The target is an ASCH domain-containing protein from Aspergillaceae, a family of fungi, and the sequence shown may be only one domain of it. ASCH domains as a family are thought to bind RNA. The binder is an antibody Fv, the paired variable domains of a heavy chain and a light chain. Every structure and every binding outcome described here comes from a structure prediction model; none is a laboratory measurement.

Target sequence: MKSTSDIFMSIKPEHMQNIASGSKNHEYRSYLLPSSIKHIWFYTTSPIKRIEYVARISPGKIPGEVPNDGGIGNAEFNAGLKESKYGYEILALWEVEDAR

Starting binder, heavy chain then light chain: VH: QVQLPESGPRLVKPSETLSLTCSVSGESGSNDAGIWTWIRQHPGKGLEWIGNIHYIGNTNYSPSLKTRLTISIDTSKNQFYLRLNSATAADTAVYYCARTGRASKGRLYEPRGLPVWGQGTTVTVSS VL: DIVMTQSPLSLPVTPGEPASISCRSSQSLLDSSGSSYLDWYLQKPGQSPQLLIYLASNRASGVPDRFSGSGSGTYFTLKISRVEAEDVGVYYCMQGFQIPKTFGQGTKVEIK

Predicted complex (target, then binder):
């Protein structure tokens, strides 16, 4: 089995819009991705139902390790108020030109 | 090429409201992504971060100005606004708007730094 | 508030020679992923500030490779390997780690 640097994740349309606008600069999840994973291909769920964006991400961060910079969810995560255990910074974002 | 011209009254009387507009030009479509920031520079001094607004409307303000400050957006006009109530001589400065990166088709999005700045507009608060 | 302290505040330079500016923060700008949330800006005479470096060491698009940033945590350095006449102006560091975002006092670089 070959290693890969990419992973696919589902995301609701409103959360994807928050990432695409820059208002949400971290994606929060309950699981730790291997540090070899560098990109998330976001599948935007109904009604969009396609991959719209690919992101380059940081390694996972734990509460207290995310900047309190005003990004959506950051202060709440650092305060331990989210159920998610890991935050992944969106370092770069590309819209997929042929998204379906 | 995107430009962020600032406009508004150049002279404001003490106790009145300082109001500025940052317009987006040289870009097609709406200003539907990014974080827009107001920064000011007092005469002969350094840069001071005032606050920002995210595309979805949430704001962050410098605590020293928070009680007097409103930053807002009108996406239909591609315009961003600064209102600073109860102006004093200490508010005399050059005011800049600036923007972070945002997602766009086939382009690397870099969410850190302020790569786009307006030319600045001088506001004098004087009787 | 995170206080950003620059040194020196005035830096006379000779074209063709290296220059170095430092910036210290009153608390760490480092997250666990190894990123330090520190930008460098240059304000040339009569112009708006322009981004040189973000995340301590990344050059912004169009910035010449004679500019480099280094450092982590609380101490950061901007270096110009060979100063050119167009490099004069005031250099600012800025922290993006927490609200309010804060700038250093500035370092005025001028030809001696």
């Amino acid at each position: 089995m070959k290693s890969t640097s990419d992973i696919f994740m589902s995301i609701k349309p409103e959360h994807m819009q928050n990432i695409a606008s820059g208002s949400k600069n971290h994606e929060y999840r309950s699981y730790l991705l291997p540090s070899s994973i560098k990109h998330i291909w976001f599948y935007t769920t109904s009604p969009i139902k396609r991959i719209e964006y690919v992101a380059r991400i940081s390694p996972g961060k734990i509460p207290g390790e995310v900047p309190n910079d005003g990004g959506i969810g950051n202060a709440e995560f650092n305060a331990g108020l989210k159920e998610s255990k890991y935050g992944y910074e969106i370092l770069a974002l590309w819209e997929v030109e042929d998204a379906r | 090429q995107v430009q962020l011209p600032e406009s508004g009254p150049r002279l404001v009387k003490p106790s009145e409201t300082l109001s500025l507009t940052c317009s987006v030009s040289g870009e097609s479509g709406s200003n539907d992504a990014g974080i827009w920031t107001w920064i000011r520079q007092h005469p002969g001094k350094g840069l001071e971060w005032i606050g920002n607004i995210h595309y979805i409307g949430n704001t962050n303000y410098s605590p020293s100005l928070k009680t007097r400050l409103t930053i807002s957006i009108d996406t239909s006009k591609n315009q961003f606004y600064l209102r600073l109530n109860s102006a004093t001589a200490a508010d005399t400065a050059v005011y800049y708007c600036a923007r972070t990166g945002r997602a766009s088709k086939g382009r690397l999005y870099e969410p850190r730094g302020l790569p786009v700045w307006g030319q600045g507009t001088t506001v004098t608060v004087s009787s | 508030d995170i206080v950003m302290t620059q040194s020196p505040l005035s830096l006379p330079v000779t074209p063709g020679e290296p220059a170095s500016i430092s910036c210290r923060s009153s608390q760490s700008l480092l997250d666990s992923s190894g990123s330090s949330y520190l930008d460098w800006y240059l304000q040339k005479p009569g112009q708006s500030p322009q981004l040189l470096i973000y995340l301590a060491s990344n050059r912004a698009s169009g910035v010449p490779d004679r500019f480099s940033g280094s450092g982590s945590g609380t101490y950061f350095t901007l270096k110009i390997s060979r100063v050119e006449a167009e490099d004069v102006g005031v250099y600012y560091c800025m922290q993006g780690f927490q609200i309010p975002k804060t700038f250093g006092q500035g370092t005025k670089v001028e030809i001696k």

Residues are numbered sequentially along each chain as shown. The site on the target has three neighbouring parts. One is the end of a helix and the loop after it, around Ser21, Gly22 and Ser23. The second is a strand running from Glu89 to Glu95, which offers backbone groups, the greasy side chains of Ala92, Leu93 and Trp94, and an acid at each end. The third is a set of loops holding Pro59, Lys61, Glu65, Pro67, Asn68 and Asp69. In the starting model, heavy-chain CDR-H1 and CDR-H2 face the helix end, CDR-H3 lies along the strand, and light-chain CDR-L1 and CDR-L3 cover the loops.

Each variant below is built on the parent, meaning the best design so far, and is compared with it. A variant that is predicted to do better becomes the next parent.

What happens with the heavy-chain substitution Asp32→Tyr, in CDR-H1, which trades a small acid for a large aromatic?

Prediction: this variant is expected to bind about as well as the parent, which stays in place. Heavy-chain Asp32 is only loosely near the target's Ser21, and Tyr32 is only loosely near Gln17. Nearby, heavy-chain Ala33 and Gly34 lose their contacts with Ser21, while the side chain of heavy-chain Tyr109 gains a hydrogen bond to the backbone of the target's Gly22. These shifts may roughly cancel.

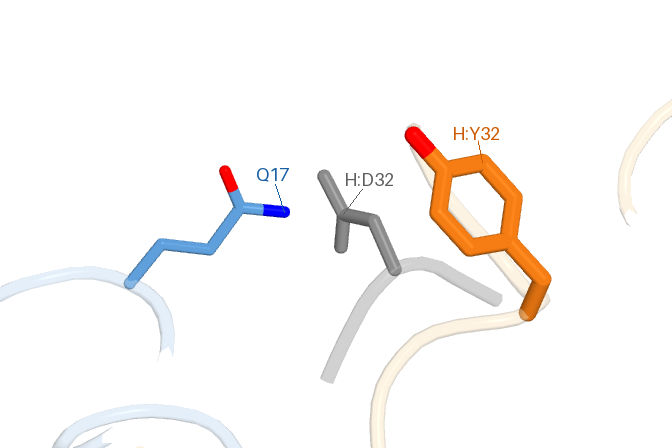
Heavy-chain Asp32→Tyr near the target's Gln17, with the old side chain in gray, the new one in orange and the target residue in blue. Only one of the repeated predictions is pictured each time, with dashes for its possible hydrogen bonds; a bond that most other predictions lack is treated as absent in the text.

What if two substitutions come together, heavy-chain Asn60→Leu in CDR-H2 and light-chain Ser32→Tyr in CDR-L1?

Prediction: the pair is expected to be a far weaker binder, so the parent is kept. In the parent, heavy-chain Asn60 is merely close to the target's Gly70, whereas light-chain Ser32 hydrogen-bonds to Glu65 and rests against it. The model finds no reliable placement for the variant, so its new contacts cannot be read. A bulky ring may not fit where the small serine sits, but the two changes are not separated.

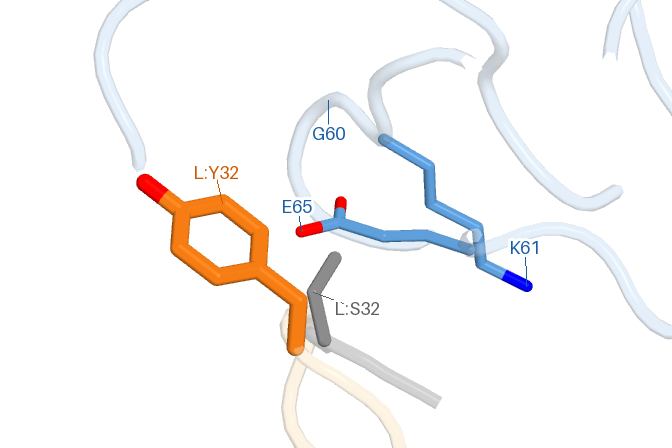
Light-chain Ser32→Tyr with the target's Gly60, Lys61 and Glu65.

Light-chain Phe97 sits in CDR-L3. What does Phe97→Ile do, replacing an aromatic ring with a smaller, branched greasy side chain?

Prediction: a far weaker binder is expected, and the parent does not change. Phe97 lies against the target's Pro67, and its backbone pairs with the backbone of Asn68. With Ile97 the model no longer settles on a trustworthy arrangement. Isoleucine is still greasy, so the likely loss is the flat ring against the proline.

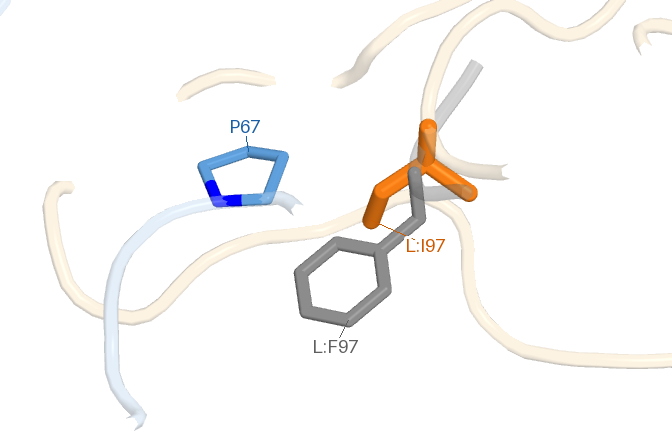
Light-chain Phe97→Ile with the target's Pro67.

How does the parent respond to heavy-chain Gly106→Ala together with heavy-chain Tyr109→Trp, both in CDR-H3?

Prediction: no real difference in binding is expected, and the parent carries on. The loop changes its grip on the strand. Gly106 and Tyr109 give up backbone pairings with the target's Glu95 and Leu93, and heavy-chain Lys105 lets go of Glu95. In return, heavy-chain Leu108 pairs with the backbone of Leu93, and Trp109 moves against Gly22. Heavy-chain Arg107 also comes near the target's Arg56, a like charge. The gains perhaps offset the losses, though neither substitution can be judged alone.

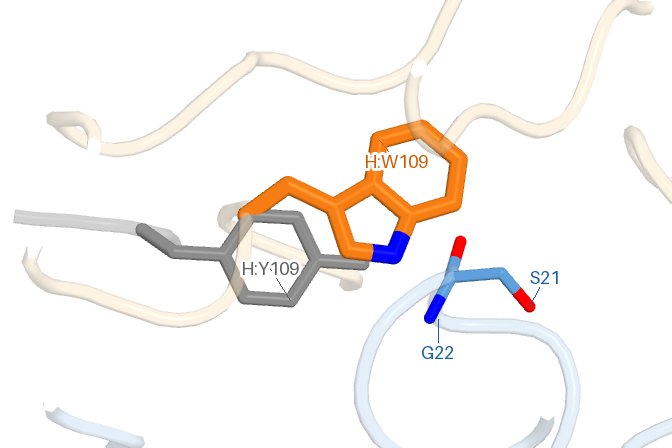
Heavy-chain Tyr109→Trp with the target's Ser21 and Gly22.

What follows from light-chain Ile99→Leu in CDR-L3, a swap between two greasy side chains of equal size but different branching?

Prediction: the variant is expected to be a stronger binder, and it becomes the new parent. Both residues pair backbone to backbone with the target's Asn68 and rest against Asp69, so the listed contacts do not explain the gain. A better fit of leucine's shape is possible, but that is only an inference.

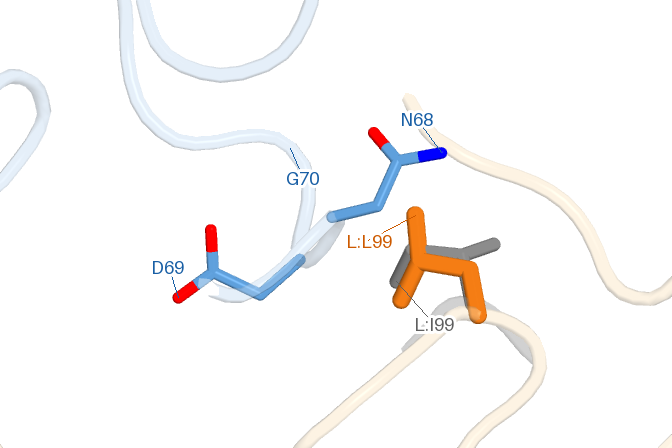
Light-chain Ile99→Leu with the target's Asn68, Asp69 and Gly70.

With light-chain Leu99 now in the parent, what does heavy-chain Gly101→Glu do in CDR-H3?

Prediction: binding is expected to be weaker, and the parent holds. Gly101 has no steady contact with the target, and Glu101 comes only loosely near Ser21. Nothing at the interface accounts for the drop. Glycine is the most flexible residue, so a change in the loop itself is one possibility.

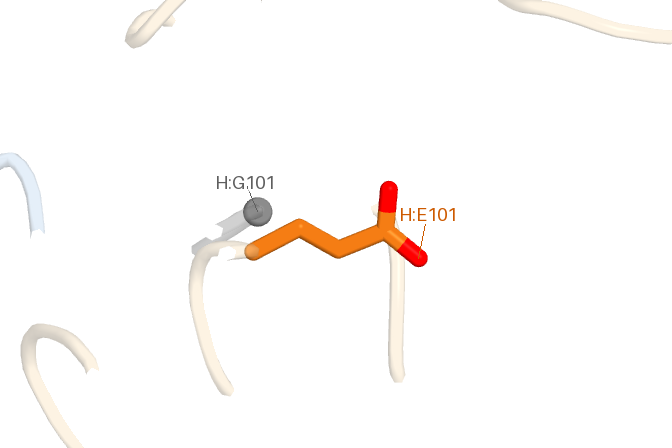
Heavy-chain Gly101→Glu, with no target residue close enough to be drawn.

Heavy-chain Arg112 is also in CDR-H3. Does Arg112→Lys, which keeps the positive charge, keep the binding?

Prediction: not fully, since a weaker binder is expected and the parent is retained. Arg112 forms salt bridges with two target acids, Asp69 and Glu89, while Lys112 holds only Glu89. Charge alone therefore seems insufficient; arginine's larger, flatter charged group probably suits a pair of acids better.

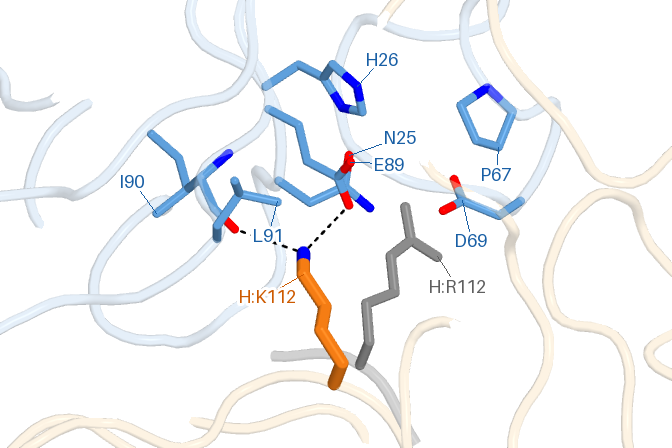
Heavy-chain Arg112→Lys with the target's Asn25, His26, Pro67, Asp69, Glu89, Ile90 and Leu91.

What is the effect of heavy-chain His54→Glu in CDR-H2, which introduces a negative charge?

Prediction: the variant is expected to be a far weaker binder, leaving the parent unchanged. His54 hydrogen-bonds to the target's Ser23 and touches it; Glu54 keeps the touch but loses the bond. Farther away, heavy-chain Lys105 loses its contacts with Glu95. A negative charge may be poorly suited here, but these contacts do not fully explain so large a fall.

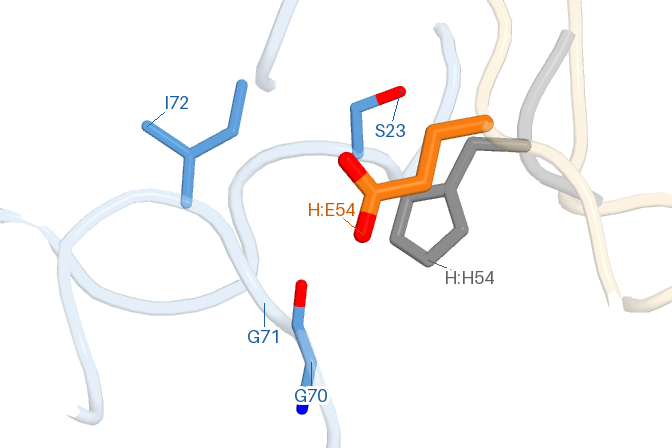
Heavy-chain His54→Glu with the target's Ser23, Gly70, Gly71 and Ile72.

What if heavy-chain Gly106→Arg in CDR-H3 is paired with light-chain Gly96→Asp in CDR-L3?

Prediction: the two together are expected to leave binding about the same, so the parent is not replaced. Gly106 sits near the target's Glu95, whereas Arg106 reaches Glu97 and forms a salt bridge, as opposite charges can. Light-chain Gly96 is only near Pro67 and Asp69, and Asp96 stays near Asp69, another acid. That closeness might cancel some of the arginine's benefit, but the pair does not show which change does what.

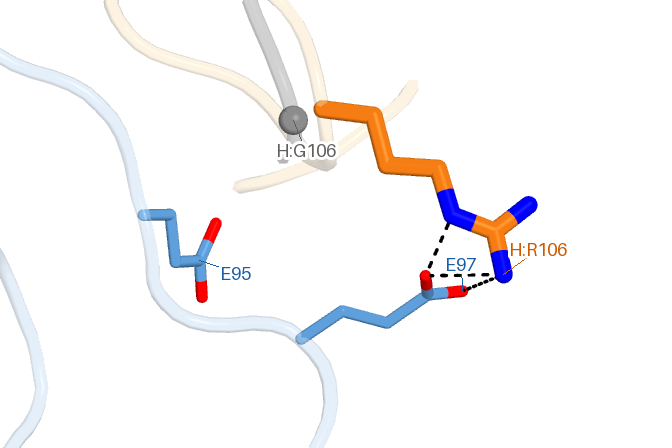
Heavy-chain Gly106→Arg with the target's Glu95 and Glu97.

Two greasy heavy-chain residues become polar in the next variant: Ile35→Asn in CDR-H1 and Leu108→Glu in CDR-H3. What results?

Prediction: the double change is expected to make a weaker binder, and the parent stays. Ile35 rests on the target's Gly22, a contact that Asn35 lacks. Leu108 covers Ala92 and Trp94, while Glu108 touches only Trp94. Heavy-chain Ile56 also loses Ile72, and the backbone of heavy-chain Lys105 loses its hydrogen bond to Glu95. Polar groups probably suit this greasy surface less well, though the blame cannot be divided.

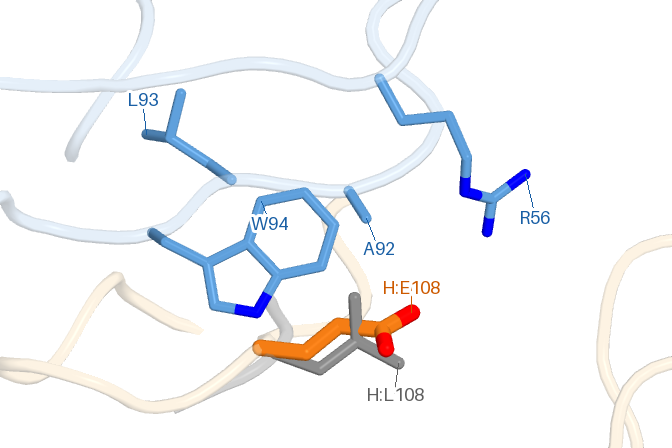
Heavy-chain Leu108→Glu with the target's Arg56, Ala92, Leu93 and Trp94.

What does heavy-chain Leu108→Ile do on its own, keeping the side chain greasy?

Prediction: binding is expected to hold at about the parent's level, with no change of parent. Ile108 still packs against the target's Trp94 but no longer against Ala92, and heavy-chain His54 loses its hydrogen bond to Ser23. A greasy side chain of similar size seems enough to hold this spot.

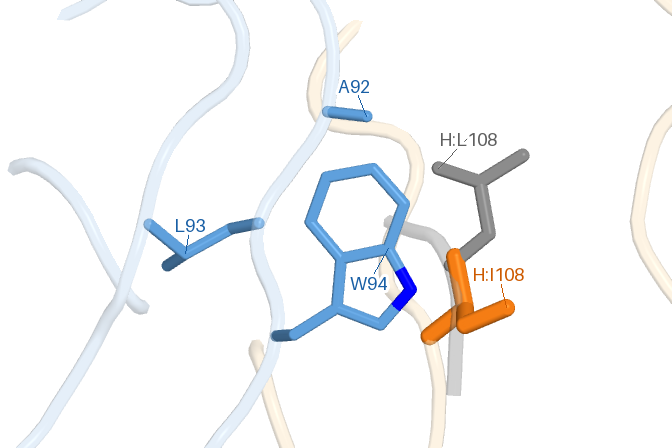
Heavy-chain Leu108→Ile with the target's Ala92, Leu93 and Trp94.

And heavy-chain Leu108→Ser, which is both smaller and polar?

Prediction: this one is expected to be a weaker binder, so the parent remains. Ser108, like isoleucine, touches the target's Trp94 but not Ala92. Since the listed contacts match, the difference more likely lies in serine's small size and polarity, which leave less greasy surface to cover the tryptophan.

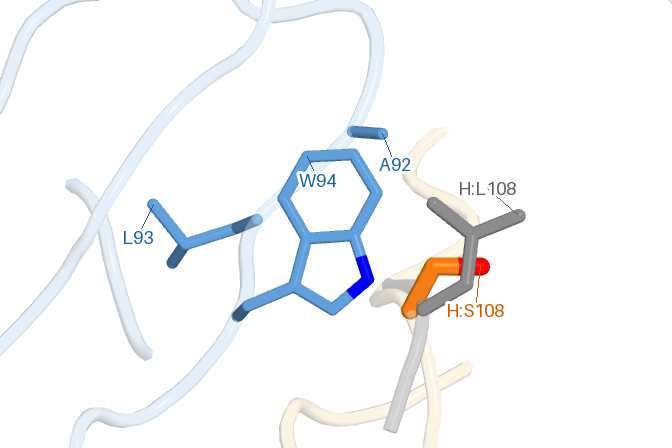
Heavy-chain Leu108→Ser with the target's Ala92, Leu93 and Trp94.

What comes of joining heavy-chain Tyr109→Met in CDR-H3 with light-chain Ser32→Glu in CDR-L1?

Prediction: a far weaker binder is expected, and the parent is kept. Met109 retains both of Tyr109's contacts with the target's Leu93, the backbone pairing and the packing. Light-chain Ser32 hydrogen-bonds to Glu65, whereas Glu32 places a second negative charge beside it. Repulsion there is a plausible cause, but the loss of tyrosine's ring is not ruled out.

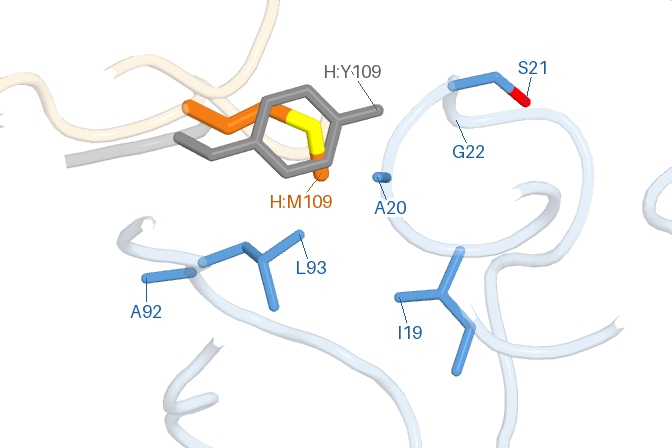
Heavy-chain Tyr109→Met with the target's Ile19, Ala20, Ser21, Gly22, Ala92 and Leu93.

How does the design take heavy-chain Leu108→His in CDR-H3 alongside light-chain Leu99→Thr in CDR-L3?

Prediction: the combination is expected to be a far weaker binder, and the parent is unchanged. Leu108 covers the target's Ala92 and Trp94; Leu99 rests against Asp69 and pairs with the backbone of Asn68. No dependable arrangement emerges for the variant, so the fate of these contacts is unknown. Both substitutions replace greasy side chains with more polar ones, which may be the shared problem.

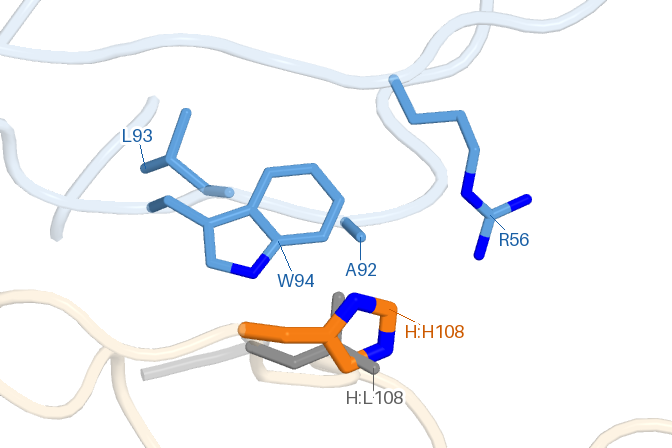
Heavy-chain Leu108→His with the target's Arg56, Ala92, Leu93 and Trp94.

What if two light-chain CDR-L1 residues change at once, Asp31→His and Tyr37→Trp?

Prediction: binding is expected to be far weaker, and the parent stands. Asp31 makes a salt bridge with the target's Lys61, despite sitting near the like-charged Glu89. Tyr37 hydrogen-bonds to Lys61 and Glu89 and lies against Pro67. The model cannot place the variant with confidence. Losing aspartate's negative charge beside Lys61 is a likely factor, but the share owed to Trp37 is unknown.

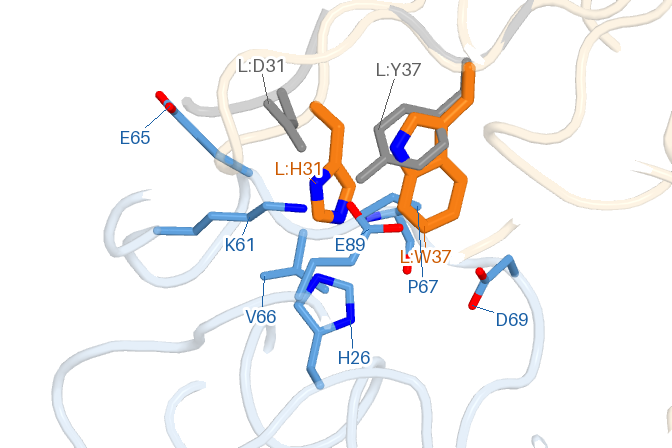
Light-chain Asp31→His and Tyr37→Trp with the target's His26, Lys61, Glu65, Val66, Pro67, Asp69 and Glu89.

What does heavy-chain His54→Gly in CDR-H2 do together with light-chain Phe97→Tyr in CDR-L3?

Prediction: the variant is expected to be a stronger binder and becomes the parent. Tyr97 keeps the packing on the target's Pro67 and the backbone pairing with Asn68, in keeping with a need for an aromatic ring. Gly54 gives up histidine's contacts with Ser23, but heavy-chain Asn58 now hydrogen-bonds to that serine. Heavy-chain Ile56 loses Ile72. Which substitution brings the gain is not shown.

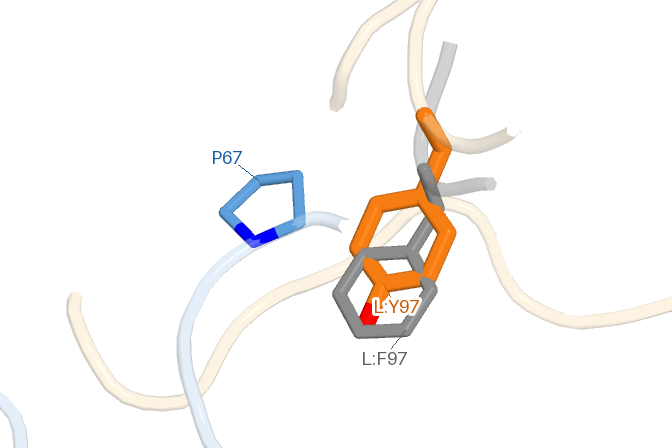
Light-chain Phe97→Tyr with the target's Pro67.

The best design overall is this latest parent, carrying heavy-chain Gly54 and light-chain Tyr97 and Leu99. It is expected to be a much stronger binder than the starting design, although the model is only moderately confident in its interface.

Final binder, heavy chain then light chain: VH: QVQLPESGPRLVKPSETLSLTCSVSGESGSNDAGIWTWIRQHPGKGLEWIGNIGYIGNTNYSPSLKTRLTISIDTSKNQFYLRLNSATAADTAVYYCARTGRASKGRLYEPRGLPVWGQGTTVTVSS VL: DIVMTQSPLSLPVTPGEPASISCRSSQSLLDSSGSSYLDWYLQKPGQSPQLLIYLASNRASGVPDRFSGSGSGTYFTLKISRVEAEDVGVYYCMQGYQLPKTFGQGTKVEIK

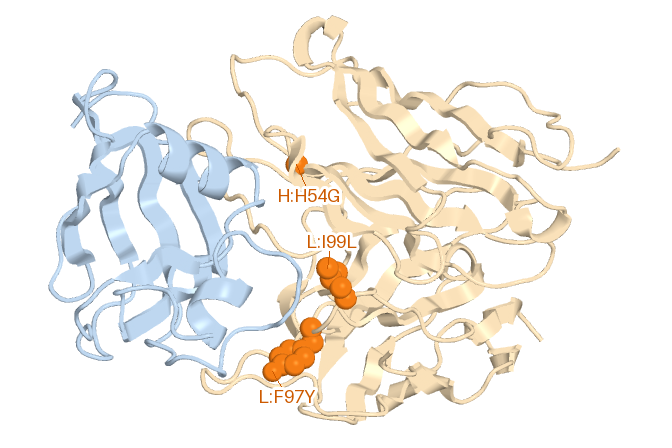
The whole final complex, with the target in pale blue, the binder in pale orange and the side chains that differ from the start as orange spheres.

What, then, does this target want from a binder? The predictions favor a CDR-H3 that lies along the target's strand, with a greasy side chain of leucine's size at heavy-chain 108 to cover Trp94; serine is worse there, and glutamate and histidine appear only in weaker pairs. They favor arginine at heavy-chain 112, facing Asp69 and Glu89, over lysine. On the light chain, they favor an aromatic ring at 97 against Pro67 and leucine at 99 beside Asp69. Asp31 and Tyr37, which engage Lys61 and Glu89, are best left alone, as is the small Ser32 beside Glu65, though the evidence for all three comes from paired changes. Glutamate is best avoided at heavy-chain 54 and 101. Glycine at 54 is acceptable in the best design, but its own contribution remains unsettled.